Client: The site I'm looking at has a tryptophan on a helix, with a second tryptophan a turn away and lysines around them. It belongs to a DUF4304 domain-containing protein from Bacteroidota, and this sequence may be just one domain: MMTMLSNDVLKHFGFLVNEFGFVKLPEYHYVREIHNEFAGGGMIIKLTYDGGFWLNILVPKFDISPILNGEKRTVDYDNSLFKVYDLGNLDLDKKIYNAVSIENFSEKELWYYARLLRENPEILKGDLRKLKWKFWLLKKLRLR

My starting nanobody, numbered sequentially along the chain rather than by an antibody scheme, is: EVQLVESGGGLVQAGGSLRLSCVASGINIEYHILAWYRQPPGNERDWVATIFDGTTYYADSVKGRFTVSRDNAKNTLYLQMNSLEPEDTATYYCWDDDYDIWGQGTLVTVSS

Co-folded model of the target and the binder:
């Protein structure tokens, strides 16, 4: 039933599997949310849909074998067991976002998030230095 | 188990120096964002200094007096505190931003 949404996710994020060796975890529903997750590079890239997409990079503080084996899902764990980077907290590049001619709002969000990852391939190889620093600075600015 | 343990606090006269240490166990801190915070008596915890990937940042109140550094071989974070003032009196805490964990704190008292 969700083939159009699942196809759009694979269209825009399939490069994680094909180019960076990520493993696509099975799509699942939790409450009203639809979750699509890719594991690789020491992290989980998690797309959540609930009327729109948002993307989190989850860095686990524990062995994720139960998640990889299909025994557990990321939502089954306390969020404190991950370091979480919510890419929706980054400033939107409105010039780029508004210039693309994708009419479907949800697909446009997927395209934009996929572009953010493609522009920063070091993240996908497990080098989170720039990402960590960006989020630390954002945290410091909000506390001021 | 992941742990941060501070040491090196104590009583020092104004104008003096102390070096604080924070030893990490159960994790490798080399590529982590690490920070020092301090909590003056009866006050909120304040940011002091951060080190990440060779870059250091300092609160205005400690610039030029405090130096944060790291020894990866010892898995240890340091805070060198010089020209100490009574206003530097606080419990000093080590923070690992990657793991969202605190040490237990070490008390620094600067007497006039």

Consultant: That is the target's W136, beside W133. Every structure here is modeled and every verdict on binding is a prediction from the modeled interface, not a measurement. Each trial is compared with the incumbent, the best design so far.

Client: What does D100->E in CDR3 do?

Consultant: It is favored by the calculation and is carried forward. Glutamate keeps the salt bridges that aspartate makes to the target's K61 and K83, and also packs against K83. Its extra methylene probably adds contact without sacrificing the charge.

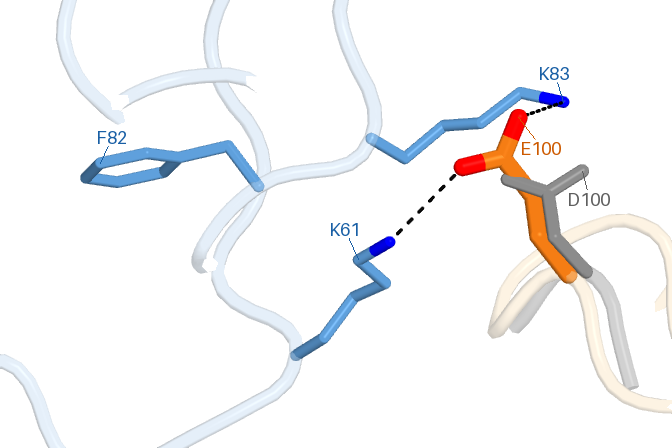
D100->E is shown near K61, F82 and K83, with the old side chain gray, the new one orange and target residues blue. Dashes in these pictures mark polar contacts in a single prediction; the discussion ignores those that don't recur across predictions.

Client: And D98->T, in the same loop?

Consultant: The calculation strongly disfavors it. D98 rests against the target's K132 and forms a salt bridge with it. With threonine, no reliable binding arrangement emerges, so I can only infer that the missing charge matters.

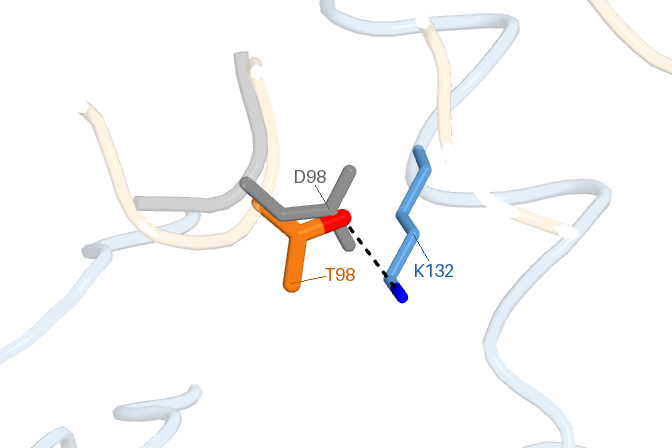
D98->T is shown with the target's K132.

Client: What about F52->N in CDR2 with D98->N?

Consultant: The pair is strongly disfavored. F52 lies against the target's R129, K132 and W133, whereas asparagine reaches only W133. N98 still touches K132 but cannot form the salt bridge, and the binder's Y31 loses its backbone hydrogen bond to that lysine. Either mutation could be responsible.

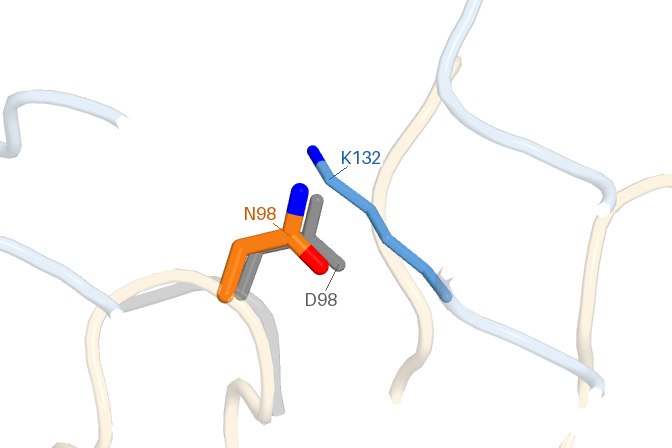
D98->N is shown beside the target's K132.

Client: How does D53->Q in CDR2 fare?

Consultant: The calculation has no real preference, so the incumbent stays. The salt bridge to the target's R129 gives way to a glancing contact, which suggests that this charge pair contributes little.

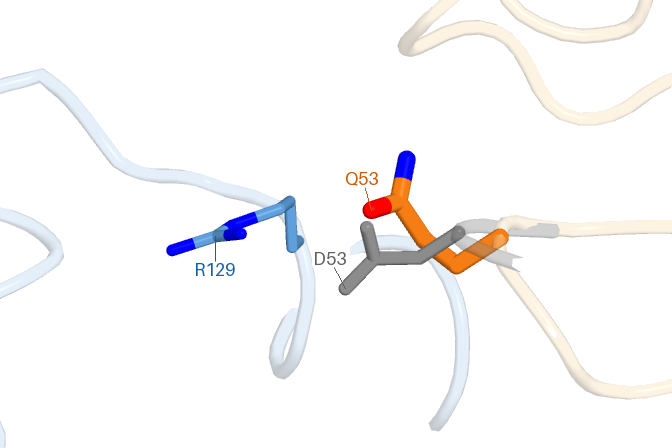
D53->Q is shown with the target's R129.

Client: Suppose CDR2 takes T56->L and Y57->E.

Consultant: This combination is favored, and both mutations enter the incumbent. E57 packs on the target's W133, as tyrosine does, and adds a salt bridge to K140. Elsewhere, the binder's A35 and W95 now meet W136, and T55 meets W133. Neither residue at 56 has a lasting target contact, so the glutamate is the likelier cause, though the trial does not separate them.

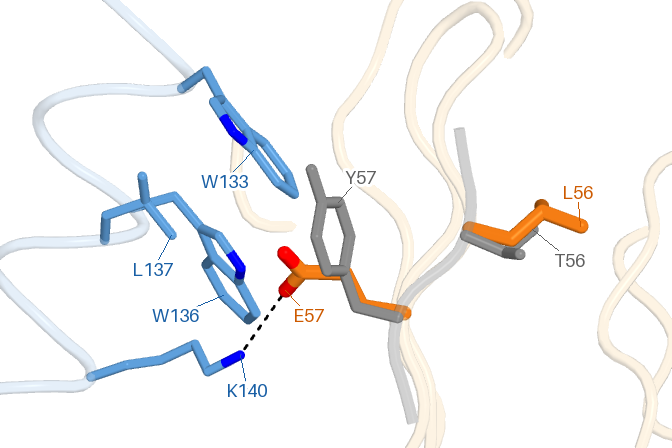
Y57->E and T56->L are shown with the target's W133, W136, L137 and K140.

Client: What happens with E57->W and E100->D?

Consultant: They are disfavored by the calculation. W57 spreads over the target's W133, W136 and L137 but forfeits the K140 salt bridge, while the binder's Y37 and W95 come off W136. D100 keeps its salt bridges but stops packing on K83. Since that reverses an earlier gain, the tryptophan cannot take all the blame.

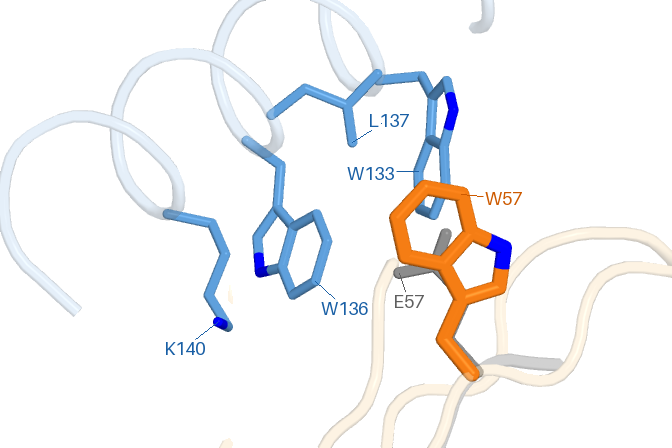
E57->W is shown with the target's W133, W136, L137 and K140.

Client: And T50->P with E57->S, both in CDR2?

Consultant: The calculation disfavors them by a wide margin. Proline touches both target tryptophans, as threonine does, but serine only grazes K140 and no longer packs on W133. The binder's W95 also leaves W136. The lost salt bridge may explain this, or proline may strain the backbone.

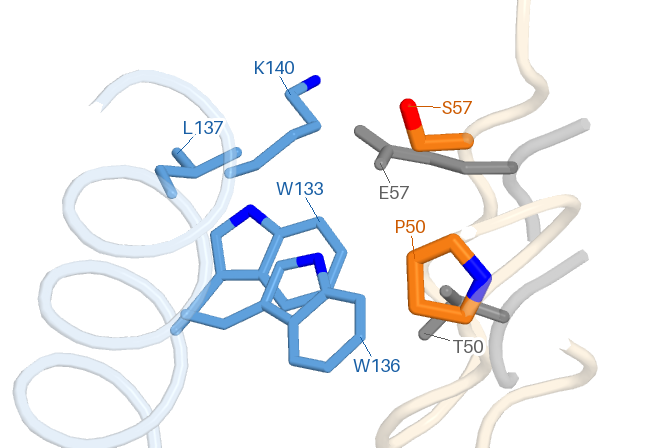
T50->P and E57->S are shown with the target's W133, W136, L137 and K140.

Client: How about I33->Q in CDR1 with F52->N?

Consultant: That trial is disfavored. Q33 hydrogen-bonds to the backbone of the target's K132 but gives up isoleucine's contact with W133, and N52 again loses R129 and K132. The binder's framework gains a salt bridge from E44 to R144, which apparently does not make up for thinner nonpolar packing on the helix.

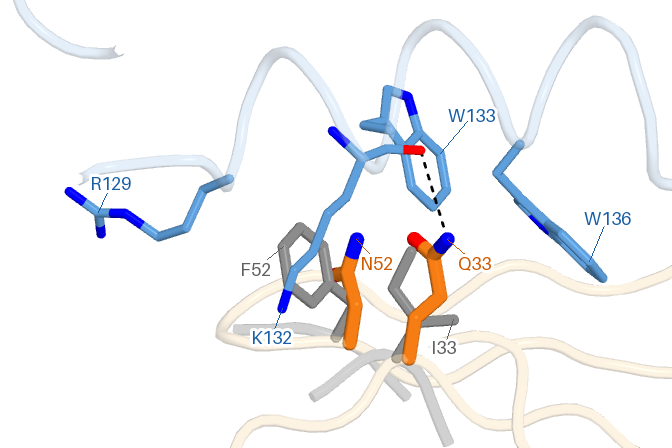
I33->Q and F52->N are shown with the target's R129, K132, W133 and W136.

Client: What does T50->N do alone?

Consultant: It comes out about level, leaving the incumbent in place. Asparagine trades packing on the target's W133 for a hydrogen bond to W136. The binder's E44 gains the R144 salt bridge, while E100 loses the one to K83. The gains and losses seem to cancel.

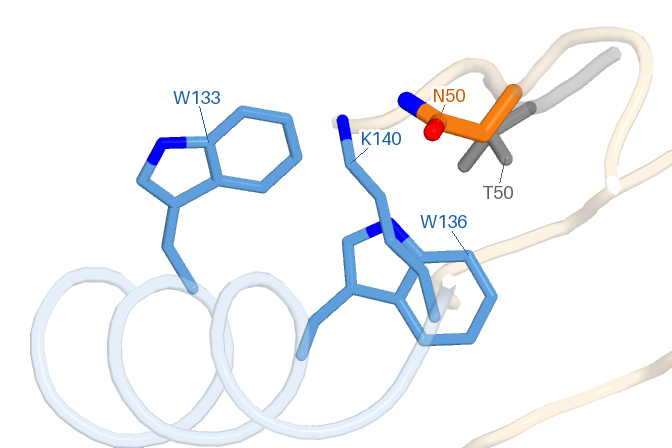
T50->N is shown with the target's W133, W136 and K140.

Client: What if F52->N comes with E100->V?

Consultant: Together they are heavily disfavored. N52 retains only the target's W133, and the short, uncharged V100 scarcely reaches K61 and K83, so the salt bridges there vanish. Every design with N52 so far falls behind, but each carries a second mutation.

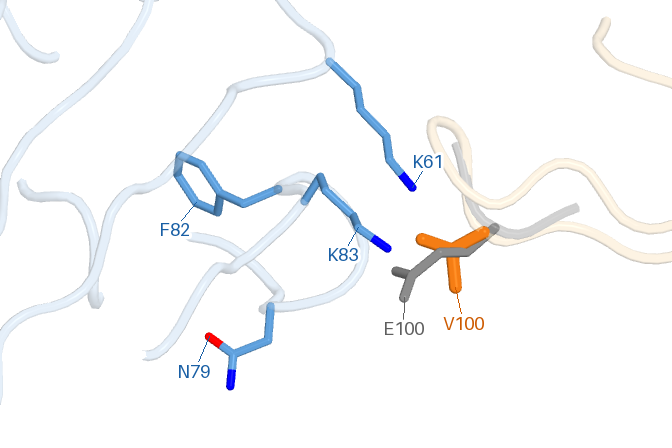
E100->V is shown with the target's K61, N79, F82 and K83.

Client: And D53->L with D98->R?

Consultant: The calculation disfavors this pair. L53 packs against the target's R129 instead of forming a salt bridge. R98 hydrogen-bonds to the backbone of P60 but puts a positive charge close to K132, and the binder's Y31 loses its bond to that lysine. Since D53->Q changes little, I suspect repulsion at 98.

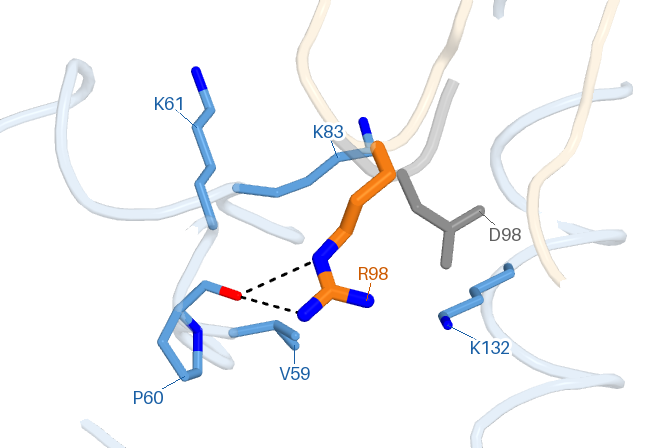
D98->R is shown with the target's V59, P60, K61, K83 and K132.

Client: How does I33->V compare?

Consultant: It is neither favored nor disfavored, and I33 stays. The smaller valine lets go of the target's K132 and W133 but still packs on W136. A nonpolar contact with that ring may be most of what this position needs.

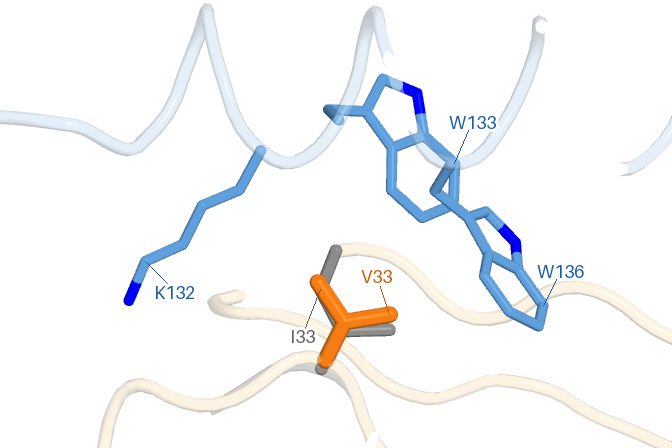
I33->V is shown with the target's K132, W133 and W136.

Client: What about I33->S with F52->Y?

Consultant: These are sharply disfavored, and the model finds no convincing pose. Both original residues pack on the target's K132 and W133. Serine removes nonpolar bulk and tyrosine adds a hydroxyl that may not fit, but there are no new contacts to tell those explanations apart.

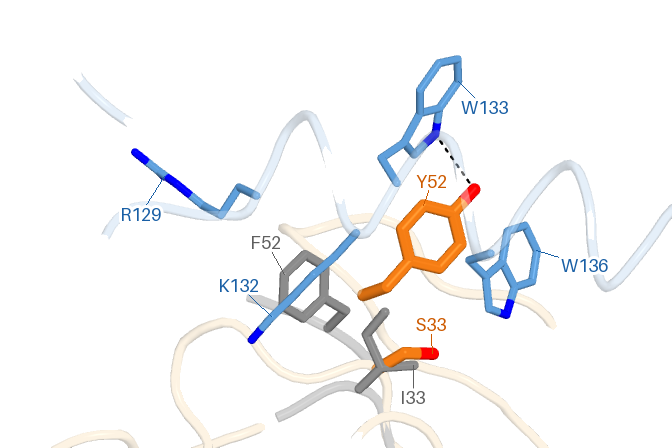
F52->Y and I33->S are shown with the target's R129, K132, W133 and W136.

Client: And E57->K with E100->D?

Consultant: The calculation strongly disfavors that. K57 lies along both target tryptophans but cannot pair with K140, and D100 again loses its packing on K83. The binder's I33 comes off W133, and A35 and Y37 come off W136. With the same D100, tryptophan at 57 does less harm, so positive charge probably suits this lysine-rich helix poorly.

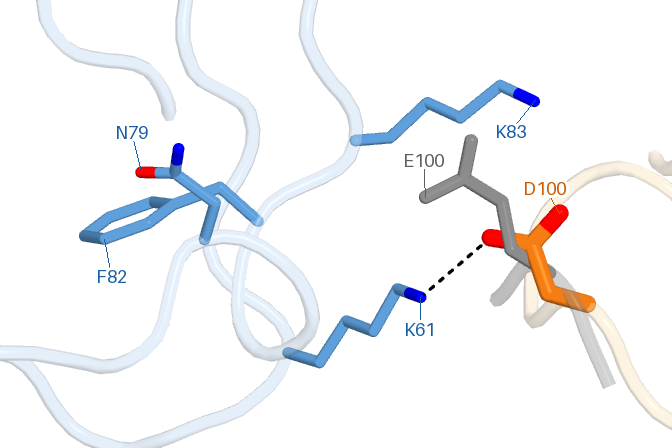
E100->D is shown with the target's K61, N79, F82 and K83.

Client: What does T50->W give?

Consultant: It is disfavored, and by a lot. The new ring touches the target's W136 but not W133. The binder's I33 also loses W133, while A35 and Y37 lose W136. Such a bulky side chain probably props the two surfaces apart.

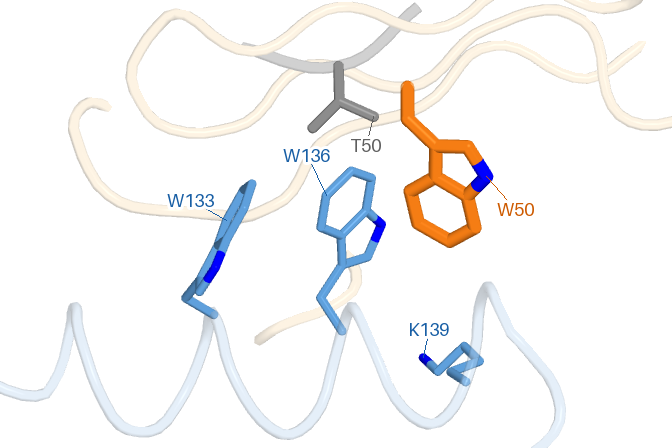
T50->W is shown with the target's W133, W136 and K139.

Client: And T50->I with D53->G?

Consultant: The incumbent is favored over them. Isoleucine keeps contact with both target tryptophans, but the binder's A35 and W95 slip off W136, and glycine abandons R129. Extra bulk at 50 or a more flexible loop could each account for it.

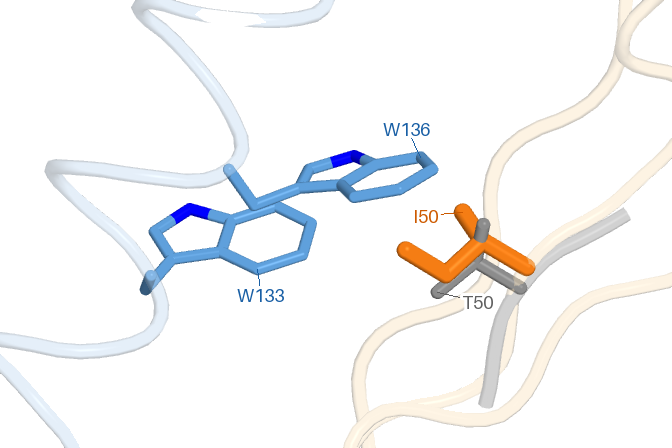
T50->I is shown with the target's W133 and W136.

Client: What about H32->D in CDR1 with Y99->W in CDR3?

Consultant: The calculation favors them, and both are kept. W99 gives up tyrosine's hydrogen bond to the backbone of the target's K61 but packs on both K61 and F62. D32 just brushes K132, where histidine has no stable contact. In the framework, Y37 bonds to the backbone of K140 and E44 pairs with R144, though these contacts also appear in disfavored trials. The broader ring and the added negative charge may both help, but neither is tested alone.

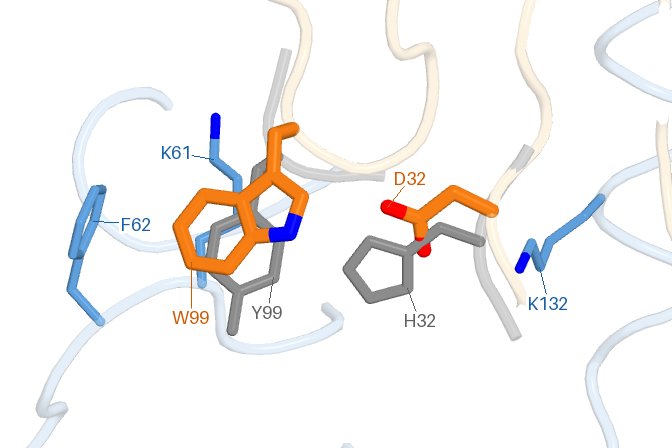
Y99->W and H32->D are shown with the target's K61, F62 and K132.

Client: Which design is best overall?

Consultant: That one, carrying H32->D, T56->L, Y57->E, Y99->W and D100->E. It is strongly favored over the start, and its predicted interface is confident. Its sequence is: EVQLVESGGGLVQAGGSLRLSCVASGINIEYDILAWYRQPPGNERDWVATIFDGTLEYADSVKGRFTVSRDNAKNTLYLQMNSLEPEDTATYYCWDDDWEIWGQGTLVTVSS

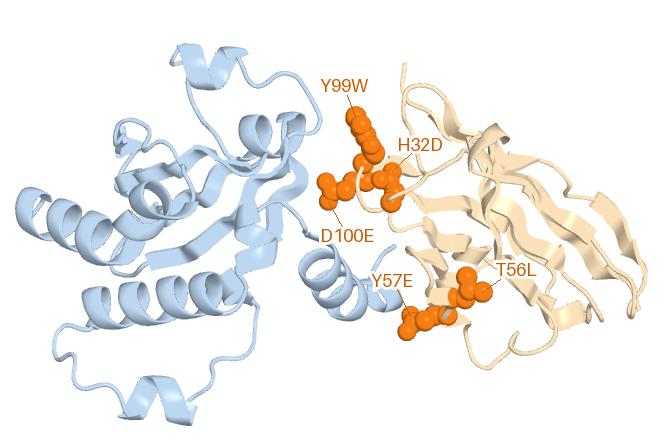
The final complex is shown with the target pale blue, the binder pale orange and side chains that differ from the start as orange spheres.

Client: So what does this target want from a binder?

Consultant: The predictions favor close packing around its W133 and W136, surrounded by acidic side chains that meet its lysines. On the binder, that means isoleucine or valine at 33, a small residue such as threonine or asparagine at 50, and phenylalanine kept at 52, with A35, Y37 and W95 also against W136.

For charge, they favor E57 facing the target's K140, D98 facing K132, and E100 reaching K61 while packing on K83. The binder's D97 pairs with K83 and K139 but is never varied, and D53 appears less important. W99 covers the target's K61 and F62, though it arrives together with D32.

They argue against a bulky ring at 50, small polar replacements at 33 or 52, and removing or reversing the negative charge at 57, 98 or 100, with the caution that much of this evidence comes from paired mutations.